A nanobody against an FxLYD domain-containing protein

The surface this nanobody covers on its target, an FxLYD domain-containing protein from Streptomycetaceae, is made of β-strands and their adjoining loops. Small and aliphatic side chains lie along the strands, interspersed with polar and charged groups. All structures and outcomes described here come from computation, and no affinity has been measured.

Target: MTAGAADSGGRIPVDVTATNHGSDTADFTVAVDFQDASGNLLDATVASVDQVGAGQSKTVTVHSNRSLSGTVSVQVASALRH

Starting nanobody: EVQLVESGGGLVQAGGSLRLSCAASGFTSSILAWTWYRQAPGKEREWVAAIASSGSRGYADSVKGRFTISRDNSKNTVYLQMNSLKPEDTAVYYCNVQVITDKGTTENYWGQGTQVTVSS

This is the structural model for those sequences.
């Protein structure tokens, strides 16, 4: 999972990749936390990665819900396969 | 229907403390994050503090060390403990809740706001 440079609105894009290790096509819901260098929470969002075939990976891009400045790191807060 | 009720605002002397509450009702979905914003007259709305479902917490630089966000999941309530209040903290404080929908997207809900006034 990789944070990109801020867009023209100051929002941080994140590419979220889900890999399906199961035997059936699945949808994934991934909660993402945005943090500064000190671990201070700046924002949270969710990425939906749908229709991922068995053994495959799929990537979607989501943005922070507000403008963020400075160094921003991202972490997966939770992931739900369904 | 989802409703948010803020409470705990009021008038306080500089250096004093207040505790804001935001109680949520009507949810059928998972909460992603709780956020406090504030807006003083003639100013843009300012992000103040947030707590994510992960337990991670964050604060604006202007309030770090003075404000503490916490939550009580059994009551679907989040709190903002405000200590060492300054006149510059005077604003209407808004609670925002981000929920995760059935489709894996987010929806935002806002309270009506509670006034905090800090006198010098």
């Amino acid at each position: 999972m990789t944070a990109g440079a801020a867009d023209s609105g100051g929002r941080i894009p994140v590419d979220v990749t889900a890999t399906n290790h199961g035997s059936d096509t699945a949808d994934f819901t991934v909660a993402v936390d945005f943090q500064d260098a000190s671990g201070n929470l700046l924002d949270a969002t969710v990425a939906s990665v749908d229709q991922v075939g068995a053994g495959q990976s799929k990537t979607v891009t989501v943005h922070s819900n507000r403008s963020l400045s400075g160094t921003v790191s991202v972490q997966v807060a939770s992931a739900l396969r369904h | 229907e989802v409703q948010l009720v803020e409470s705990g605002g009021g008038l306080v002397q500089a250096g004093g403390s207040l505790r804001l509450s935001c109680a949520a009702s009507g949810f059928t979905s998972s909460i992603l994050a709780w956020t406090w914003y504030r807006q003083a007259p003639g100013k843009e709305r300012e992000w103040v503090a947030a707590i994510a479902s992960s337990g991670s917490r964050g604060y604006a630089d202007s309030v770090k060390g003075r404000f503490t966000i916490s939550r009580d999941n059994s009551k679907n309530t989040v709190y903002l403990q405000m200590n060492s209040l300054k006149p510059e903290d005077t604003a209407v404080y808004y609670c925002n809740v981000q929920v995760i929908t059935d489709k894996g997207t987010t929806e935002n809900y806002w309270g009506q706001g509670t006034q905090v006034t800090v006198s010098s």

Residues are numbered sequentially along each chain, without an antibody numbering scheme. At the start, the binder's CDR2 lies against target N40 and L41, CDR1 rests on target A44 and T45, and CDR3 reaches target A44, V46 and S48. Each variant carries one mutation and is compared with the template, the best design up to that point.

Probably, T106→S in CDR3 leaves the binder holding the target about as tightly as before. The threonine packs against target V46, whereas serine, a methyl group smaller, only grazes it. The backbone hydrogen bond from binder G104 to target S48 also goes. Neither loss seems to matter much here, and the template keeps T106.

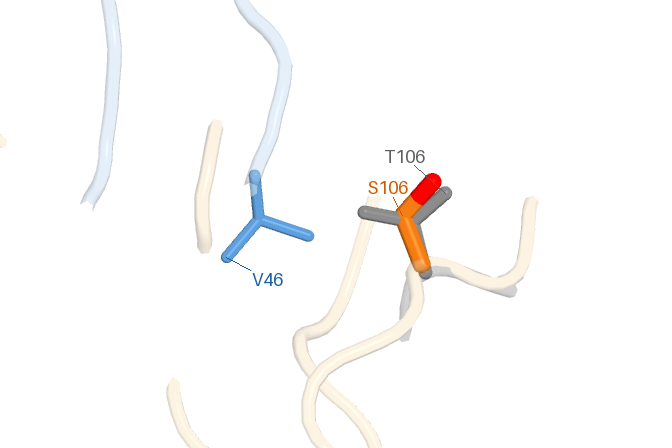
T106→S beside target V46, with the old side chain gray, the new one orange and target residues blue. Only one of the repeated predictions is pictured each time, with dashes for its possible hydrogen bonds; the text counts only contacts that most of the models share.

Y59→F in CDR2 leaves predicted binding essentially unchanged. Either residue hydrogen-bonds to target N40 through the binder's backbone, which suggests why the tyrosine hydroxyl is dispensable. Y59 stays.

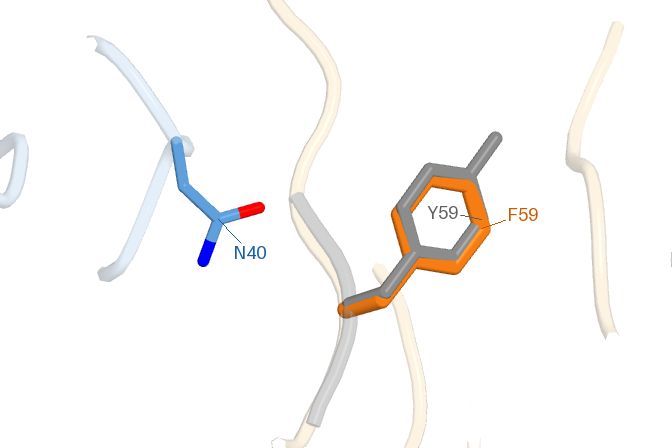
Y59→F beside target N40.

Modelling places I100→F, in CDR3, below the template. Isoleucine barely reaches target T29 and V46, and phenylalanine packs on both. However, binder L32 trades target A44 for V46, and binder K103 loses its backbone hydrogen bond to target S48. The ring appears to win its contacts at its neighbors' expense, and I100 is retained.

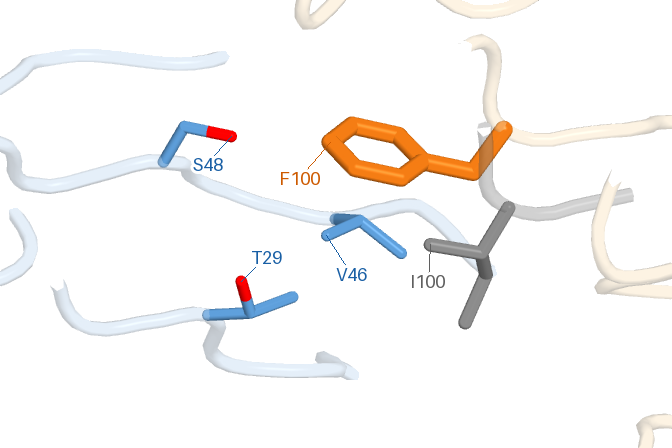
I100→F with target T29, V46 and S48.

The A33→I variant, altered in CDR1, outperforms the template in predicted binding. Alanine only brushes target A44, while isoleucine packs against both D43 and A44 on the target. The larger hydrophobic side chain probably fills space left open over this strand. Binder Q98 also switches its hydrogen bond from the backbone of target A44 to target N65. This variant becomes the template.

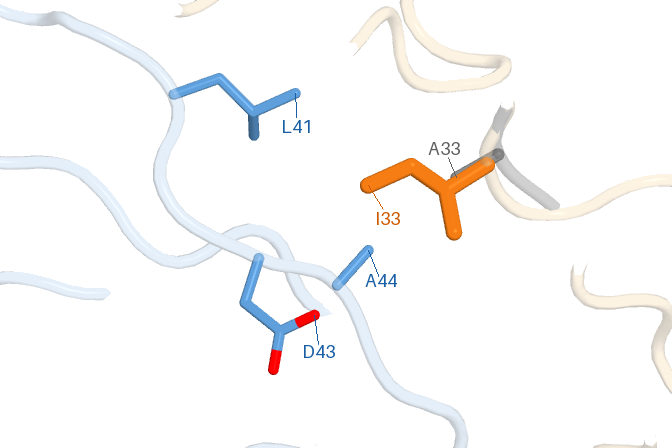
A33→I with target L41, D43 and A44.

G58→A in CDR2 likely makes the nanobody a far looser binder. The glycine lightly touches target N40 and L41, and with alanine the model finds no reliable binding arrangement. Position 58 lies between binder R57 and Y59, whose backbones hydrogen-bond to that same target loop, so even a methyl group may obstruct the close approach. G58 is kept.

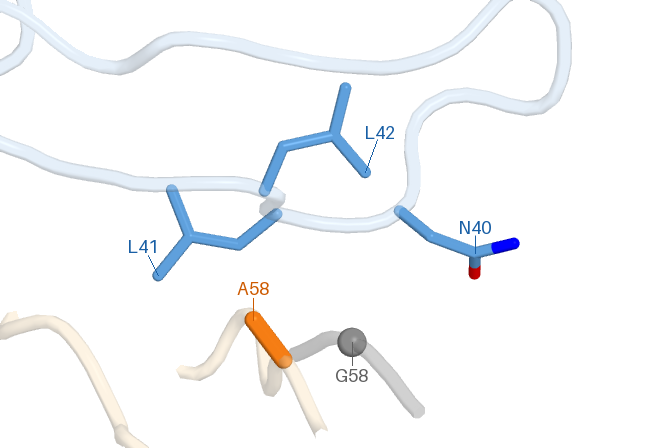
G58→A with target N40, L41 and L42.

The binder bearing I51→W in CDR2 is expected to engage the target about as tightly as the template does. Despite its size, tryptophan makes only the same glancing contact with target L41 as isoleucine. A salt bridge appears elsewhere, between binder K64 and target D36, without evident benefit. The template is unchanged.

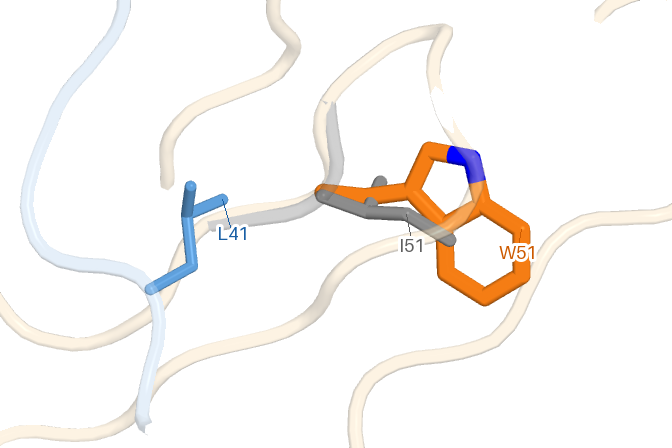
I51→W beside target L41.

L32→W in CDR1 probably loosens the binder's hold. Leucine packs on target A44 and T45, whereas tryptophan settles on target A31 and V46. The broad indole may be too large for the spot that leucine occupies, and its new contacts apparently do not replace the old. L32 remains.

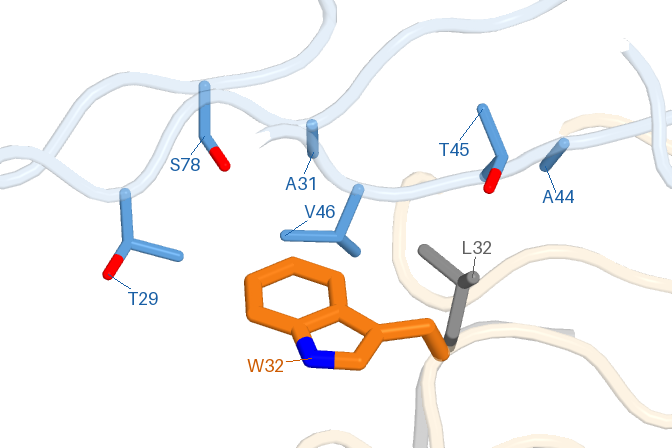
L32→W with target A31, A44, T45 and V46.

G58→D greatly weakens predicted binding. Where glycine sits lightly against target N40 and L41, aspartate yields no dependable model of the complex. Burying a carboxylate could be costly, but neutral alanine fares similarly, so lack of room is the simpler inference. The mutation is dropped.

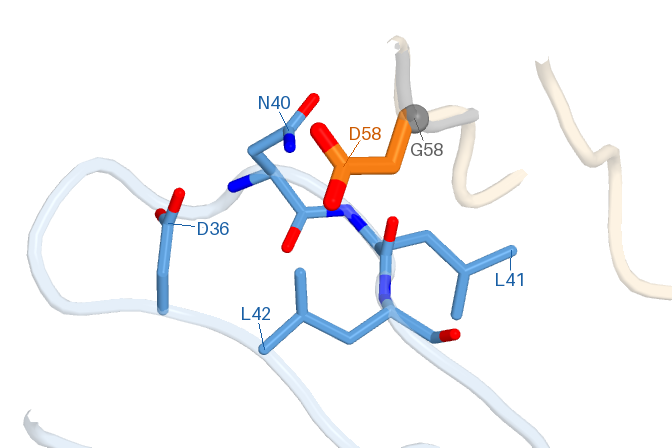
G58→D, with the variant laid onto the earlier design's pose, near target D36, N40, L41 and L42.

The calculation puts G58→F far below the template. Glycine's slight contact with target N40 and L41 again gives way to a complex that cannot be placed with confidence. Small, acidic and aromatic replacements all behave alike, suggesting that this position needs glycine's lack of a side chain or its backbone freedom. The template retains it.

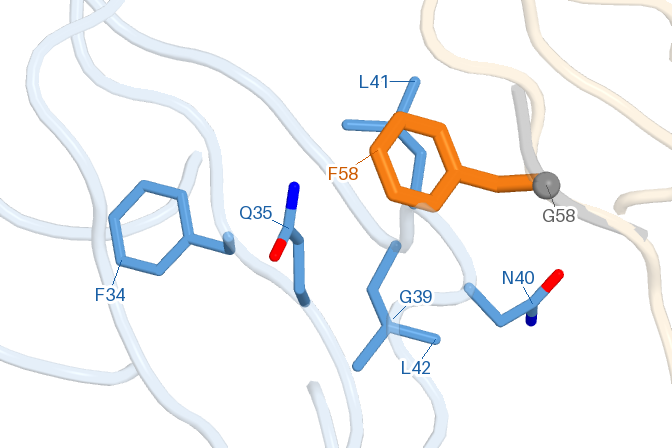
G58→F, with the variant laid onto the earlier design's pose, near target Q35, G39, N40 and L41.

In predicted binding, the I33→S variant underperforms the template. Isoleucine's packing on target D43 and A44 shrinks to a faint touch on A44, much as with the original alanine. Binder S56 gains a hydrogen bond to target Q35, binder Q98 regains one to the backbone of target A44, and binder K64 pairs with target D36. These polar gains seem not to repay the lost hydrophobic bulk, and I33 stays.

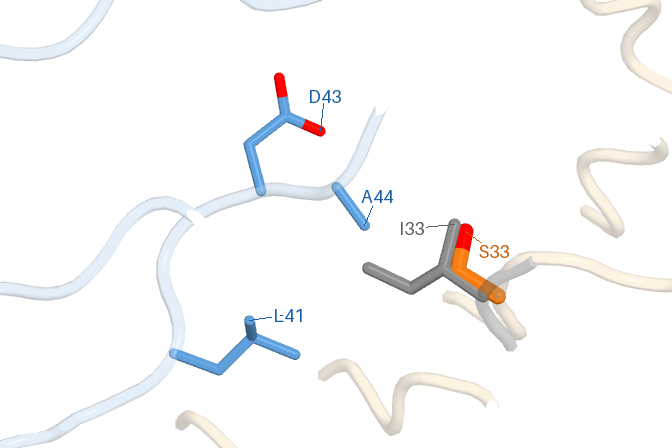
I33→S with target L41, D43 and A44.

S56→A in CDR2 likely makes the binder neither tighter nor looser. Both residues pack on target L41, a contact that appears to need no hydroxyl. The template keeps its serine.

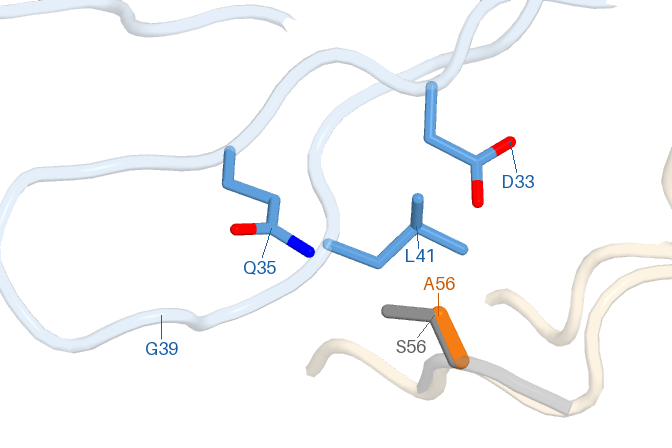
S56→A with target D33, Q35, G39 and L41.

With I100→L, the binder is predicted to engage the target less tightly than the template does. Isoleucine packs on target V46 in this template, and so does leucine, but binder L32 shifts from target A44 to V46, just as it does with phenylalanine at position 100. Isoleucine's β-branched shape may be what lets CDR1 and CDR3 sit well together. It is retained.

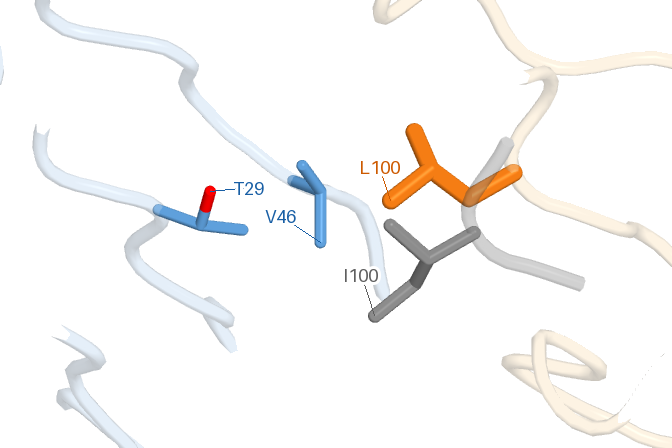
I100→L with target T29 and V46.

In all likelihood, S56→P leaves the binder's grip much as it is. Proline packs on target L41 as serine does, and the loop seems to accommodate its constrained backbone. The mutation is not carried forward.

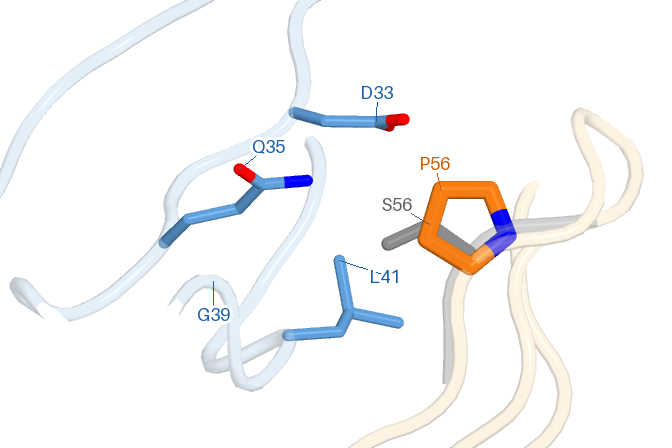
S56→P with target D33, Q35, G39 and L41.

S54→F in CDR2 weakens binding in the model. Serine hydrogen-bonds to target D33, while phenylalanine packs against target D33 and A77, and binder A52 loses its packing on target L41. A nonpolar ring is a poor substitute for a hydroxyl beside a carboxylate, and its bulk may also displace the loop. S54 stays.

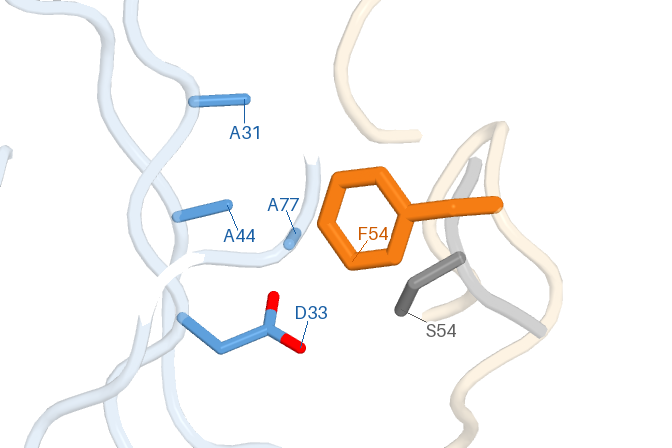
S54→F with target A31, D33, A44 and A77.

Computation ranks Q98→D, in CDR3, above the template. Glutamine packs on and hydrogen-bonds to target N65, whereas aspartate forms a salt bridge with target R66. Binder Y37, in the framework, and binder N96 gain hydrogen bonds to the same arginine, and binder S56 gains one to target Q35. Against this, the new carboxylate lies near the like-charged target D43, and binder W47 no longer packs on target L42 and R66. The polar network around the arginine seems to outweigh these costs, and the variant becomes the template.

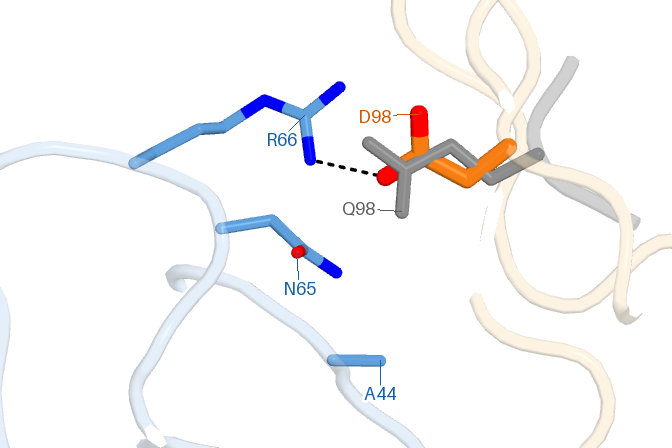
Q98→D with target A44, N65 and R66.

The predicted binding of the G104→K variant, altered in CDR3, parallels that of the template. Glycine's backbone hydrogen bond to target S48 is replaced by lysine packing on target T29 and S48, and binder S56 loses its bond to target Q35. The exchange appears roughly even. G104 is kept, although this glycine evidently has room for a side chain.

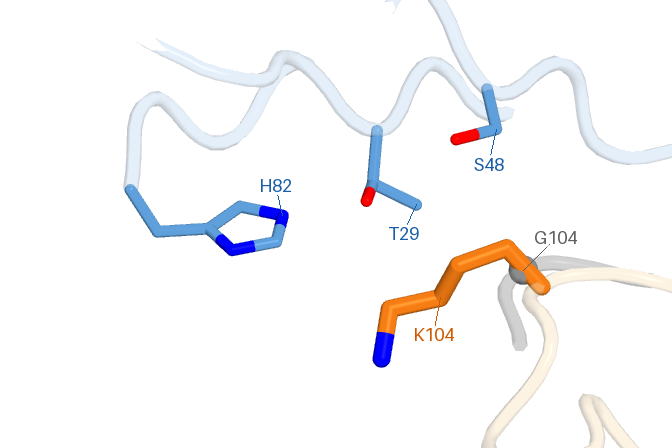
G104→K with target T29, S48 and H82.

S56→A, now made in the template carrying D98, is likely to give neither a tighter nor a looser binder. Here serine hydrogen-bonds to target Q35 as well as packing on target L41, and alanine keeps only the packing. The bond, which comes and goes among variants, thus seems to contribute little. S56 remains.

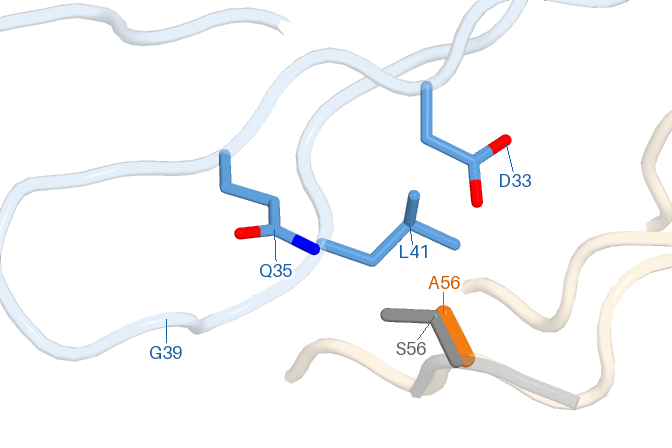
S56→A in the later template, with target D33, Q35, G39 and L41.

The binder bearing T28→I in CDR1 is predicted to engage the target more tightly than the template does. Neither residue makes a steady contact with the target, and two hydrogen bonds disappear, from binder S56 to target Q35 and from binder T106 to target N65. The contacts do not explain the gain, and an effect on the shape of CDR1 is only a conjecture. The variant becomes the template.

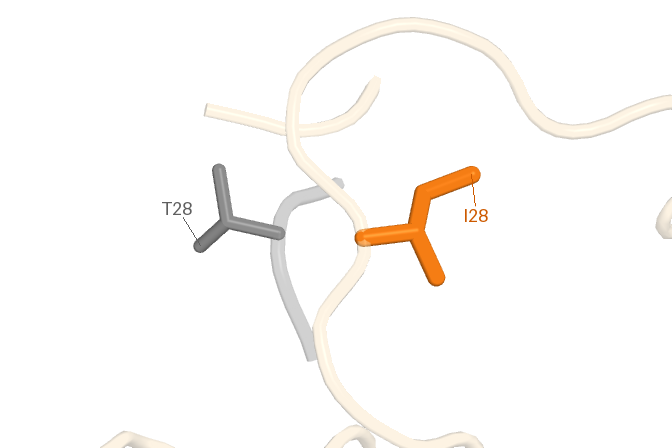
T28→I, with no target residue close enough to be drawn.

Probably, D98→Y leaves the binder holding the target far less tightly. Tyrosine escapes the nearby charge of target D43 but forfeits the salt bridge to target R66, instead hydrogen-bonding to target T45 and packing on V46. The whole binder shifts: its L32 leaves target A44 and T45 for V46, and its I33 gives up target D43 and gains T45 and V46. The short acid plausibly anchors the nanobody in a position that the bulky, neutral ring cannot maintain. D98 is kept.

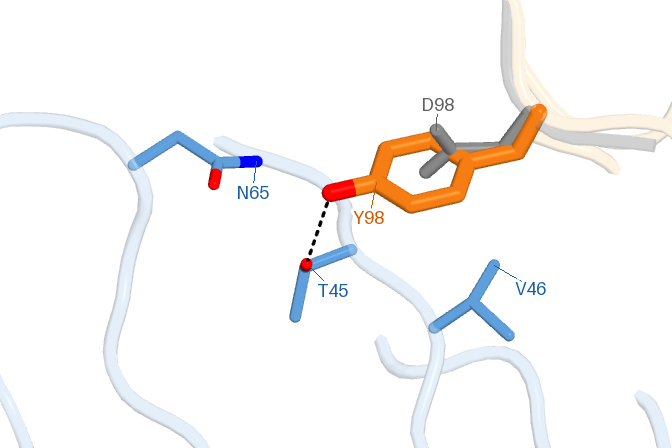
D98→Y, with the old binder laid onto the new pose, near target T45, V46 and N65.

The best design overall carries T28→I, A33→I and Q98→D. Its interface is modelled with confidence, and its predicted binding is far better than that of the starting nanobody.

Final nanobody: EVQLVESGGGLVQAGGSLRLSCAASGFISSILIWTWYRQAPGKEREWVAAIASSGSRGYADSVKGRFTISRDNSKNTVYLQMNSLKPEDTAVYYCNVDVITDKGTTENYWGQGTQVTVSS

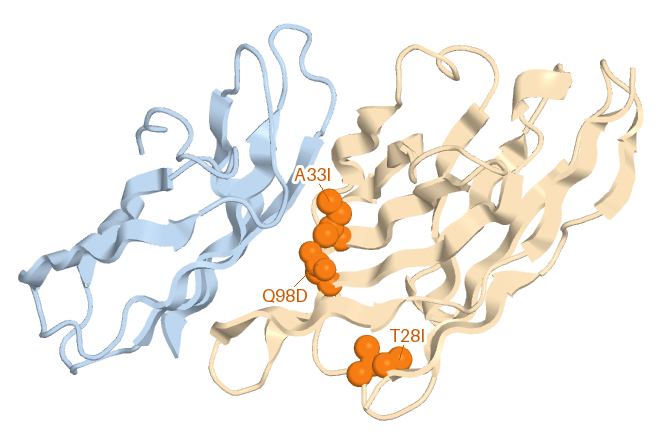
The whole final complex, with the target pale blue, the binder pale orange and the side chains that differ from the start as orange spheres.

Along the target strand from D43 to V46, the predictions favor aliphatic side chains of closely fitting shape: leucine at binder position 32 and isoleucine at 33 and 100. At target R66 they favor aspartate at binder position 98, supported by hydrogen bonds from binder Y37 and N96. At the target's N40 and L41 loop they favor glycine at binder position 58, flanked by the backbone bonds of R57 and Y59, while binder S54 supplies a hydroxyl to target D33. Isoleucine at binder position 28 is also preferred, for no visible reason.

Binder positions 51, 56, 59, 104 and 106 tolerate the replacements tried, without predicted gain. The predictions argue against replacing the glycine at binder position 58, against a small residue at 33, against leucine at 100, and against aromatic rings at 32, 54, 98 and 100. On this surface, new contacts tend not to help when they come at the price of moving binder L32 off target A44.